Ranking minibinder variants against an FMN-dependent dehydrogenase

Target, an FMN-dependent dehydrogenase from Actinomycetes: MPSYRTVLTVAALRPGRSPGDVEDAARAAVEATTTLEAFQVGIVAGEPHVTVRFTGVDDAEAREVHERVTVAVDAVAETPRRLLGKVVAGRTVPLATGPGAWRE

Starting minibinder, 94 residues: NKLYNYILKKLEKLIKEGKKGPNEVEIHYEDFKNFLKKDLGVKSAEDQEKLKKDFKKVKKELLERYKKDEEEKKIAQALLFILKILIKQFIKSQ

In silico complex, binder last:
């Protein structure tokens, strides 16, 4: 059963929002369609990071969940850096994400 | 104040490690949860309200302590942001 991670750098809360709203938004976005396996927090280069680990049947579903999580969290806080990864043999393998609009 | 000293100790370590070069540090909820339950004895709703008030005070004091160095202030802000998330998670789980 594949596991995936959405890793978001959180730069600033939007007006009227709290740090707890970040977890709430991430959880709700994942649990709309799949299982939240873990919500983790950390610091990278002096910036807070949130990691959302979830179950996906394949990379296509994982990209949909990642986008939904990213949109939901961005409504609460600025997320200047975002990463989707697949958990393979205990390692995180980055997956390409985002719209392909630049190819048009 | 146990909460202040806990957070200060974590922050001093983060600042020291950050000066050695780029690093990535996970903040473990289970470790913080154990501190809140075992060392601070947070149980009742009254304890939880006191925790919220104490955290606001500690946040203000720590941000004042580190206001002069932008890199240290940035790390302090990041840690306090993360711990606020974990406090909310702890209270919700009670």
């Amino acid at each position: 059963m594949p596991s995936y991670r959405t890793v978001l750098t959180v730069a600033a809360l939007r007006p009227g929002r709290s740090p707890g709203d970040v977890e709430d938004a991430a959880r709700a976005a994942v649990e709309a369609t799949t299982t939240l396996e873990a919500f983790q927090v950390g610091i990278v280069a002096g910036e807070p990071h949130v990691t959302v680990r979830f179950t996906g049947v394949d990379d296509a579903e994982a990209r949909e969940v990642h986008e939904r999580v990213t949109v939901a969290v961005d409504a609460v806080a600025e997320t200047p850096r975002r990463l989707l990864g697949k958990v393979v043999a205990g390692r995180t393998v980055p997956l390409a994400t985002g719209p392909g609009a630049w190819r048009e | 104040n146990k909460l202040y000293n806990y957070i200060l100790k974590k922050l001093e370590k983060l600042i020291k490690e950050g000066k050695k070069g780029p690093n990535e540090v996970e903040i473990h909820y289970e470790d913080f949860k154990n501190f809140l339950k075992k060392d601070l004895g947070v149980k009742s709703a009254e304890d939880q309200e006191k925790l919220k008030k104490d955290f606001k005070k500690v946040k203000k004091e720590l941000l004042e302590r580190y206001k002069k160095d932008e890199e240290e202030k940035k790390i302090a802000q990041a840690l306090l942001f993360i711990l606020k998330i974990l406090i909310k998670q702890f209270i919700k789980s009670q």

The site centres on a target strand, F39 to V44, and the turn leading from it to P48. Beside these lie the loop residues V10 and L13 and a helix carrying P19, G20, E23 and D24. A binder loop pairs with the strand through backbone hydrogen bonds, while binder helix 4 lies across the neighbouring hydrophobic surface. All structures and binding outcomes here are computer predictions, not measurements.

Each candidate is compared with the working design, the best so far, which at first is the starting sequence.

Problem 1. L79, in binder helix 4, only grazes target I43. How does L79R fare? Solution. It ranks far worse, and no reliable binding pose emerges. So faint a contact does not explain the loss, though a charged arginine may disturb hydrophobic packing within the binder.

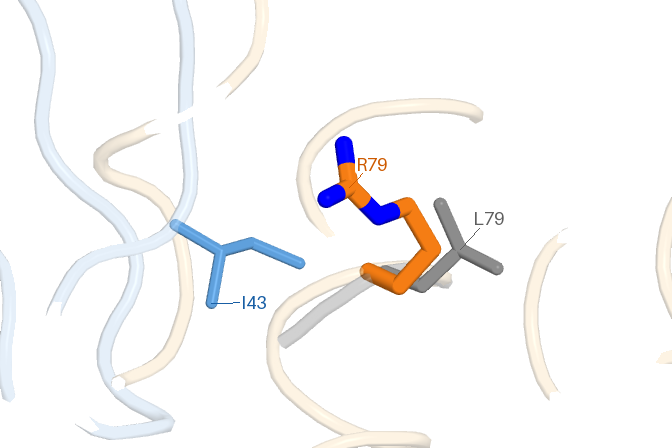
L79R laid onto the earlier pose near target I43, with the old side chain gray, the new one orange and target residues blue. Here and below, any dashes link polar atoms that lie close in one sampled model; the description keeps to bonds found in a majority of the models.

Problem 2. Farther along helix 4, Q89 lightly brushes target E23. What follows from Q89Y? Solution. The candidate ranks far worse and cannot be placed on the target with confidence. The ring may be too bulky here, but the contacts leave the cause open.

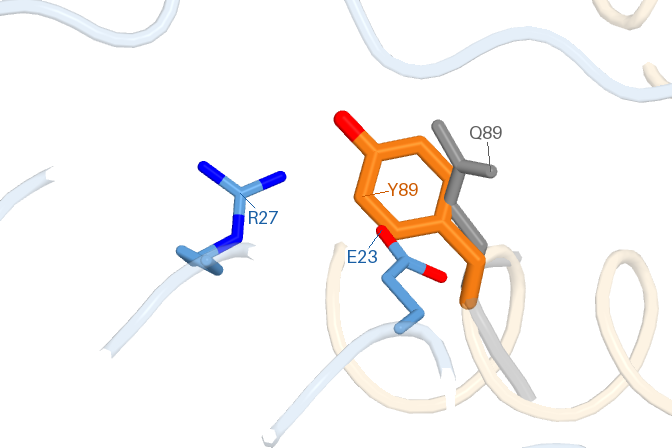
Q89Y laid onto the earlier pose, with target E23 and R27.

Problem 3. F81, in binder helix 4, rests against target V10, L13, P19 and P48. How does F81I compare? Solution. It ranks far worse, with no dependable pose. Isoleucine is also hydrophobic, but probably cannot span this pocket as the broad ring does.

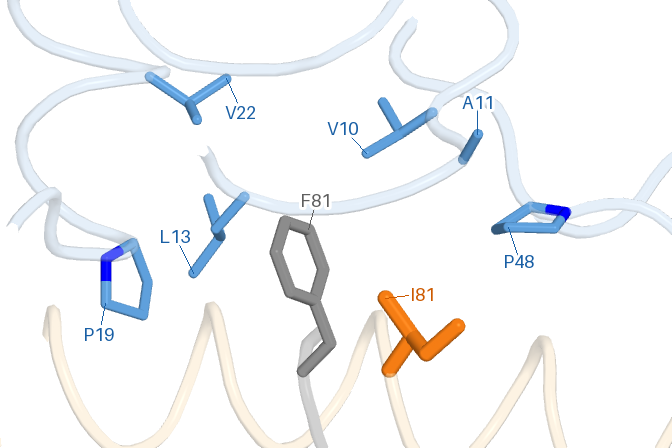
F81I among target V10, L13, P19 and P48.

Problem 4. A78, in binder helix 4, sits against target I43, E47 and P48. What does A78G do? Solution. It ranks worse, and its placement is uncertain. Glycine removes the contacting methyl group and tends to loosen helices, so either effect could contribute.

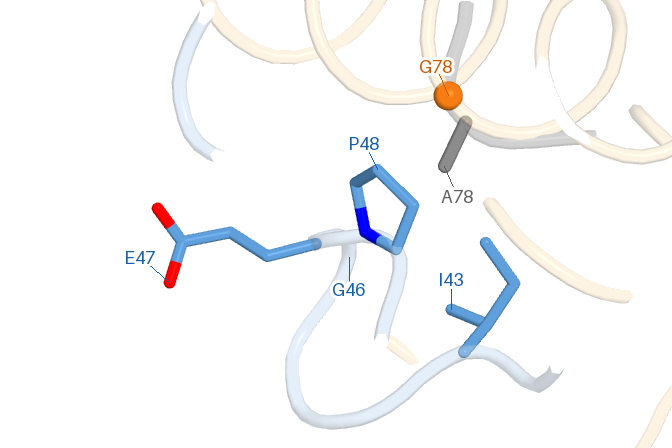
A78G beside target I43, G46, E47 and P48.

Problem 5. G18, in binder helix 1, makes no consistent contact with the target. Where does G18Q rank? Solution. It ranks far better and becomes the working design. Q18 lies against target I43 and hydrogen-bonds to the backbone of A45 and G46. The likely gain is an extra anchor: glutamine is long enough to reach the turn, and its amide suits exposed backbone groups.

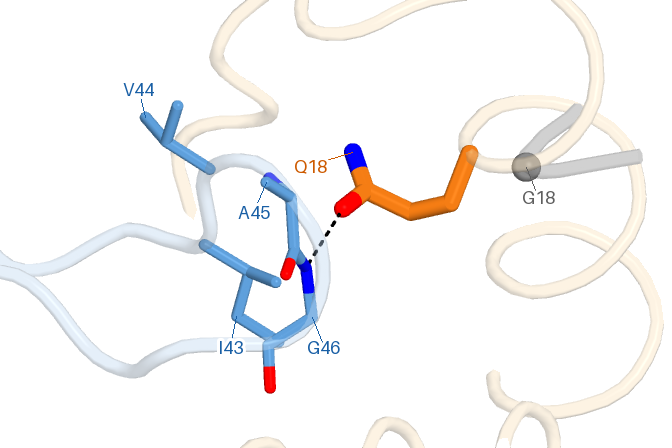
G18Q with target I43, V44, A45 and G46.

Problem 6. With Q18 in place, binder F81 still touches target V10, L13, P19 and P48. What happens with F81M? Solution. The candidate ranks far worse, and no clear binding arrangement is predicted. Methionine has length, but its flexible chain presumably fills the pocket less well than a flat ring.

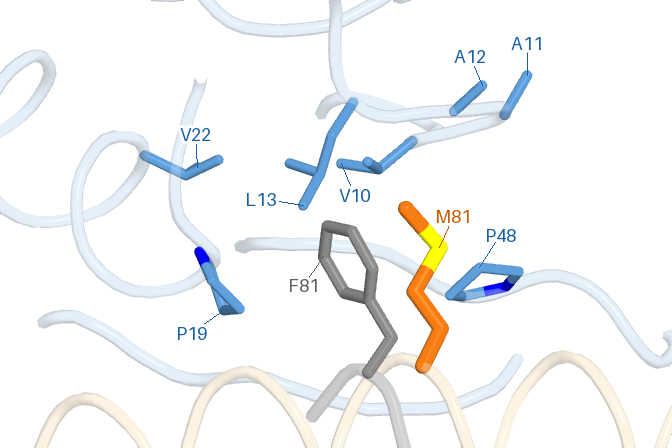
F81M among target V10, L13, P19 and P48.

Problem 7. F81I replaces the same pocket-filling ring, now in a binder carrying Q18. How does it fare in this setting? Solution. Again it ranks far worse and lacks a reliable pose. The anchor at the turn apparently cannot make up for the ring.

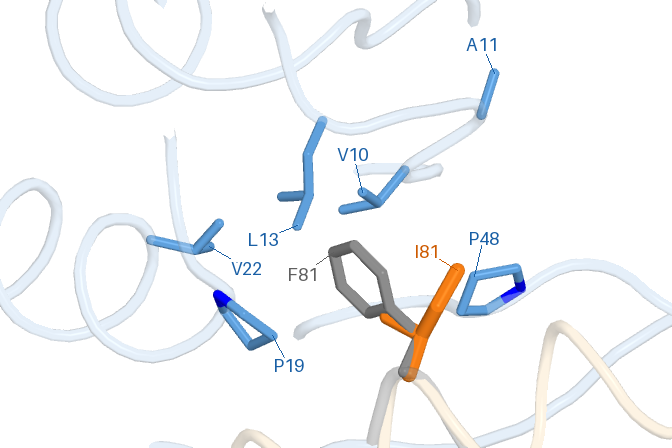
F81I with target V10, L13, P19, V22 and P48.

Problem 8. K88, in binder helix 4, touches target G20 and forms salt bridges with D21 and D24. What is the effect of K88N? Solution. It ranks worse. N88 keeps the G20 contact but loses both salt bridges, while binder E26 gains a contact with target Q40. Asparagine is probably too short to engage the acidic patch.

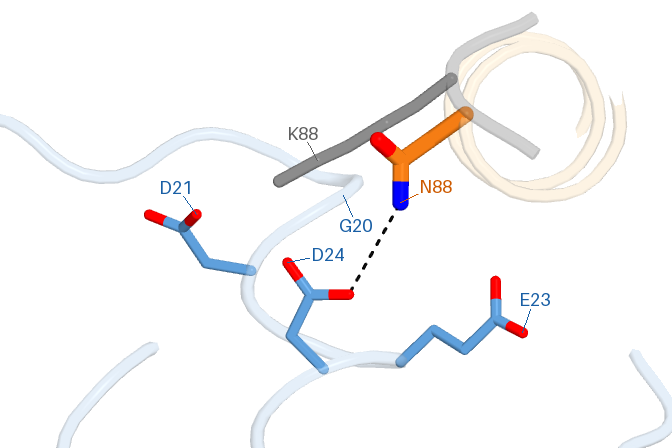
K88N beside target G20, D21, E23 and D24.

Problem 9. I27, in the binder loop, shares a backbone hydrogen bond with target V41. How does I27L rank? Solution. It ranks far worse. The bond survives, L27 now touches target I43, and binder I85 reaches target V41. These added contacts do not explain the result; perhaps isoleucine's branching near the backbone better supports an extended loop.

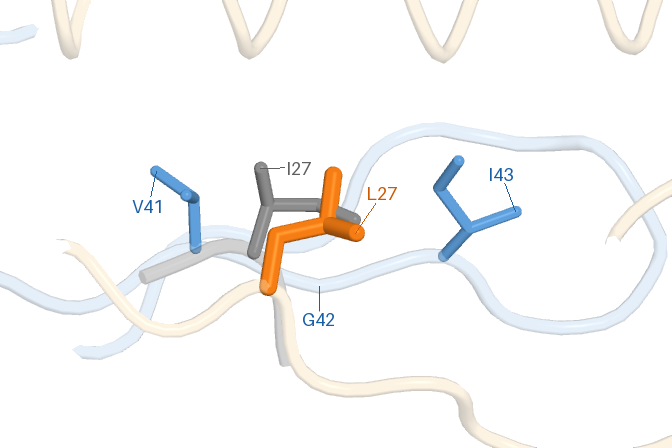
I27L alongside target V41, G42 and I43.

Problem 10. Binder A78 still meets target I43, E47 and P48. What does A78G do with Q18 present? Solution. This time it ranks far worse. G78 only skims target I43, G46 and P48, suggesting that alanine's methyl group supplies close packing that bare backbone cannot.

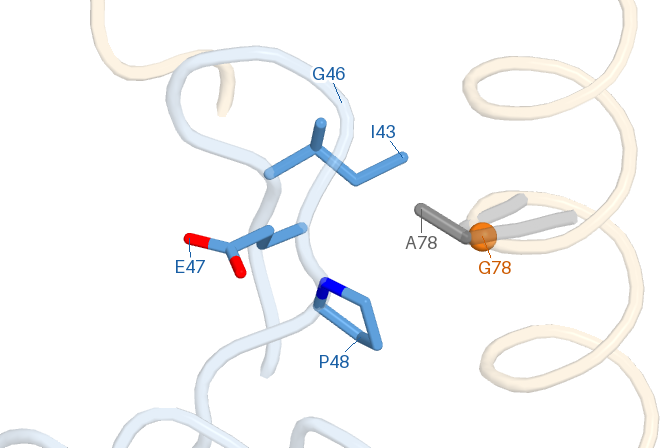
A78G with target I43, G46, E47 and P48.

Problem 11. I75, in binder helix 4, makes glancing contact with target I43 and G46. How does I75A compare? Solution. The candidate ranks far worse. A75 has no lasting target contact, binder L79 settles against target I43, and binder Q18 loses its hydrogen bond to target A45. The larger side chain may help position the binder at the turn.

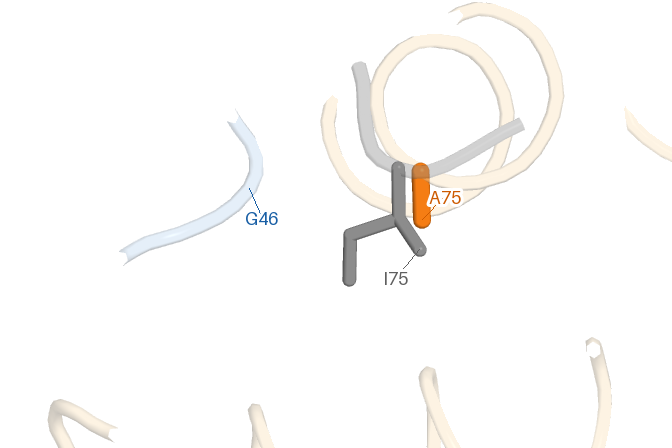
I75A near target G46.

Problem 12. K84, in binder helix 4, leans on target P19. What comes of reversing its charge with K84D? Solution. It ranks better, and D84 joins Q18 in the working design. D84 also touches P19, so the contacts offer no explanation. One possibility is that aspartate eases repulsion within the lysine-rich binder.

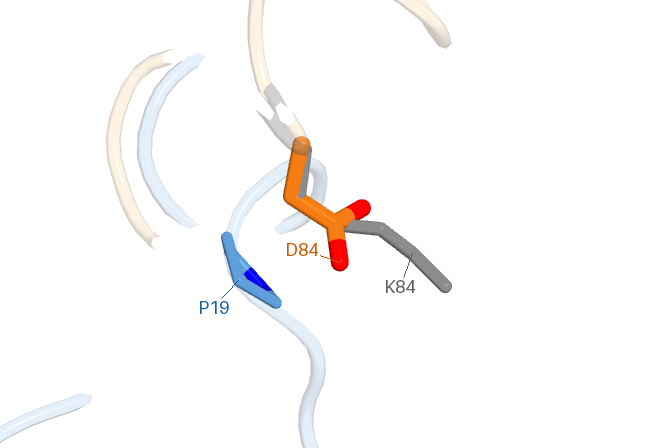
K84D beside target P19.

Problem 13. F81N puts a small amide where the binder's ring meets target V10, L13, P19 and P48. Where does it rank? Solution. It ranks far worse, without a trustworthy pose. Asparagine probably both underfills the pocket and brings polar atoms into nonpolar surroundings.

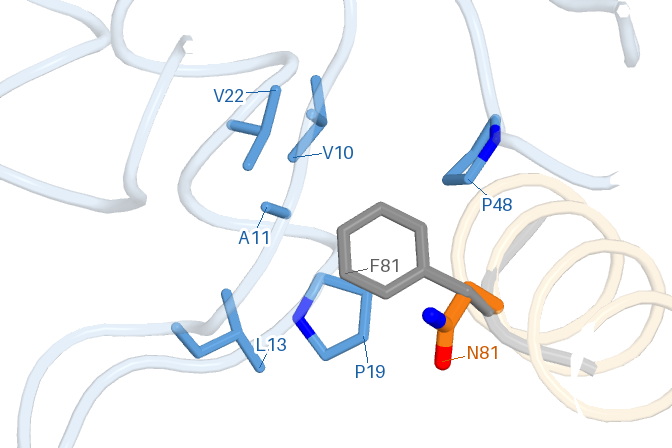
F81N laid onto the earlier pose, among target V10, L13, P19 and P48.

Problem 14. V25, in the binder loop, hydrogen-bonds backbone to backbone with target I43. What does V25I change? Solution. It ranks about the same, so the working design keeps valine. I25 makes the same bond, and the two similarly branched side chains likely support the same loop shape.

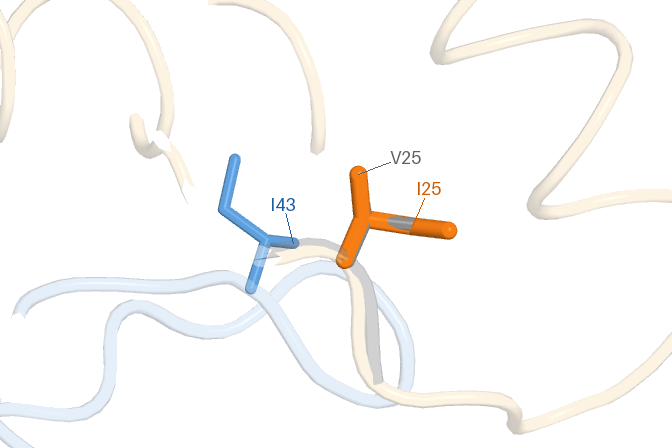
V25I alongside target I43.

Problem 15. Binder K88 still contacts target G20 and pairs with the charges of D21 and D24. How does K88H fare? Solution. It ranks better and is carried forward. H88 rests against G20 and D24, hydrogen-bonding to D24 and to the backbone of G20. A compact polar ring that holds both seems to suit this spot better than lysine's flexible salt bridges or asparagine's lone contact.

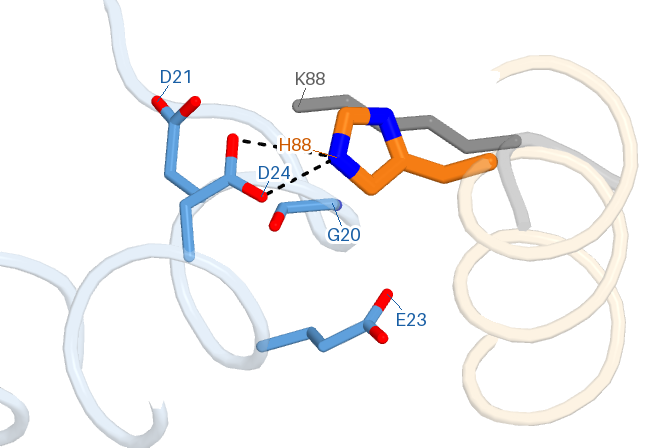
K88H beside target G20, D21, E23 and D24.

Problem 16. Binder V25 meets target I43 through a backbone hydrogen bond. What happens when V25G removes its side chain? Solution. The candidate ranks far worse. G25 loses steady contact with the target, binder Q18 loses its bonds to target A45 and G46, and binder I15 replaces L14 against target I43. Binder E26 picks up target R5 and Q40. Glycine's flexibility probably lets the loop slip, shifting helix 1 as well.

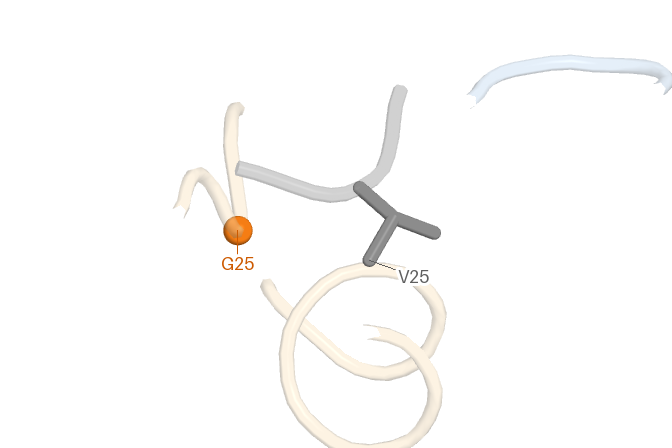
V25G, with the old binder laid onto the new pose and no target residue near enough to draw.

Problem 17. L86, in binder helix 4, presses against target V41. How does L86I compare? Solution. It ranks far worse. I86 still touches V41, as binder Y29 now does, but binder H88 loses its hydrogen bond to the backbone of target G20. Branching nearer the backbone may nudge the helix out of position.

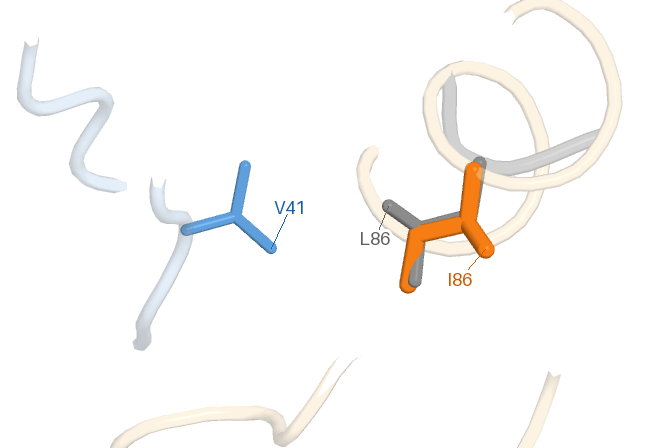
L86I beside target V41.

The best design overall carries G18Q, K84D and K88H, and ranks far better than the start: NKLYNYILKKLEKLIKEQKKGPNEVEIHYEDFKNFLKKDLGVKSAEDQEKLKKDFKKVKKELLERYKKDEEEKKIAQALLFILDILIHQFIKSQ

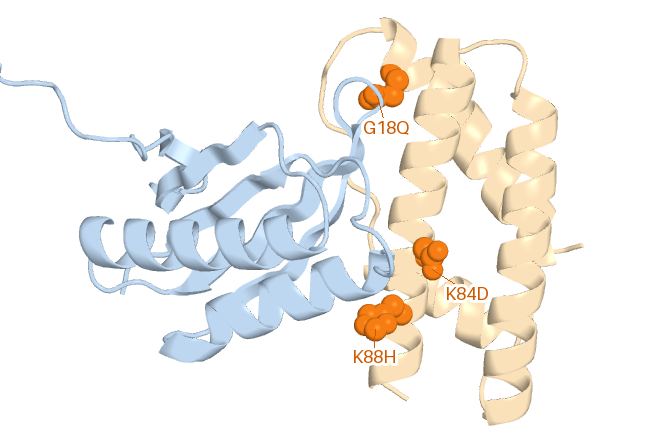
The final complex, with the target pale blue, the binder pale orange and the side chains that differ from the start as orange spheres.

The predictions favor a binder that pairs with the target strand and covers the hydrophobic surface beside it. In the binder loop, valine or isoleucine at 25 and isoleucine at 27 suit the backbone pairing with target I43 and V41. Binder helix 4 supplies the nonpolar core through A78, F81, I82, I85 and L86, with phenylalanine preferred at 81 over every replacement tried. Polar side chains hold the edges: glutamine at 18 for the backbone of target A45 and G46, and histidine at 88 for target G20 and D24. At binder position 84, aspartate is favored over lysine.

The same predictions argue against glycine at binder positions 18, 25 and 78, asparagine at 88, and exchanging leucine and isoleucine at 27 or 86. They also disfavor alanine at 75, arginine at 79 and tyrosine at 89, so a residue with little target contact is not necessarily free to change.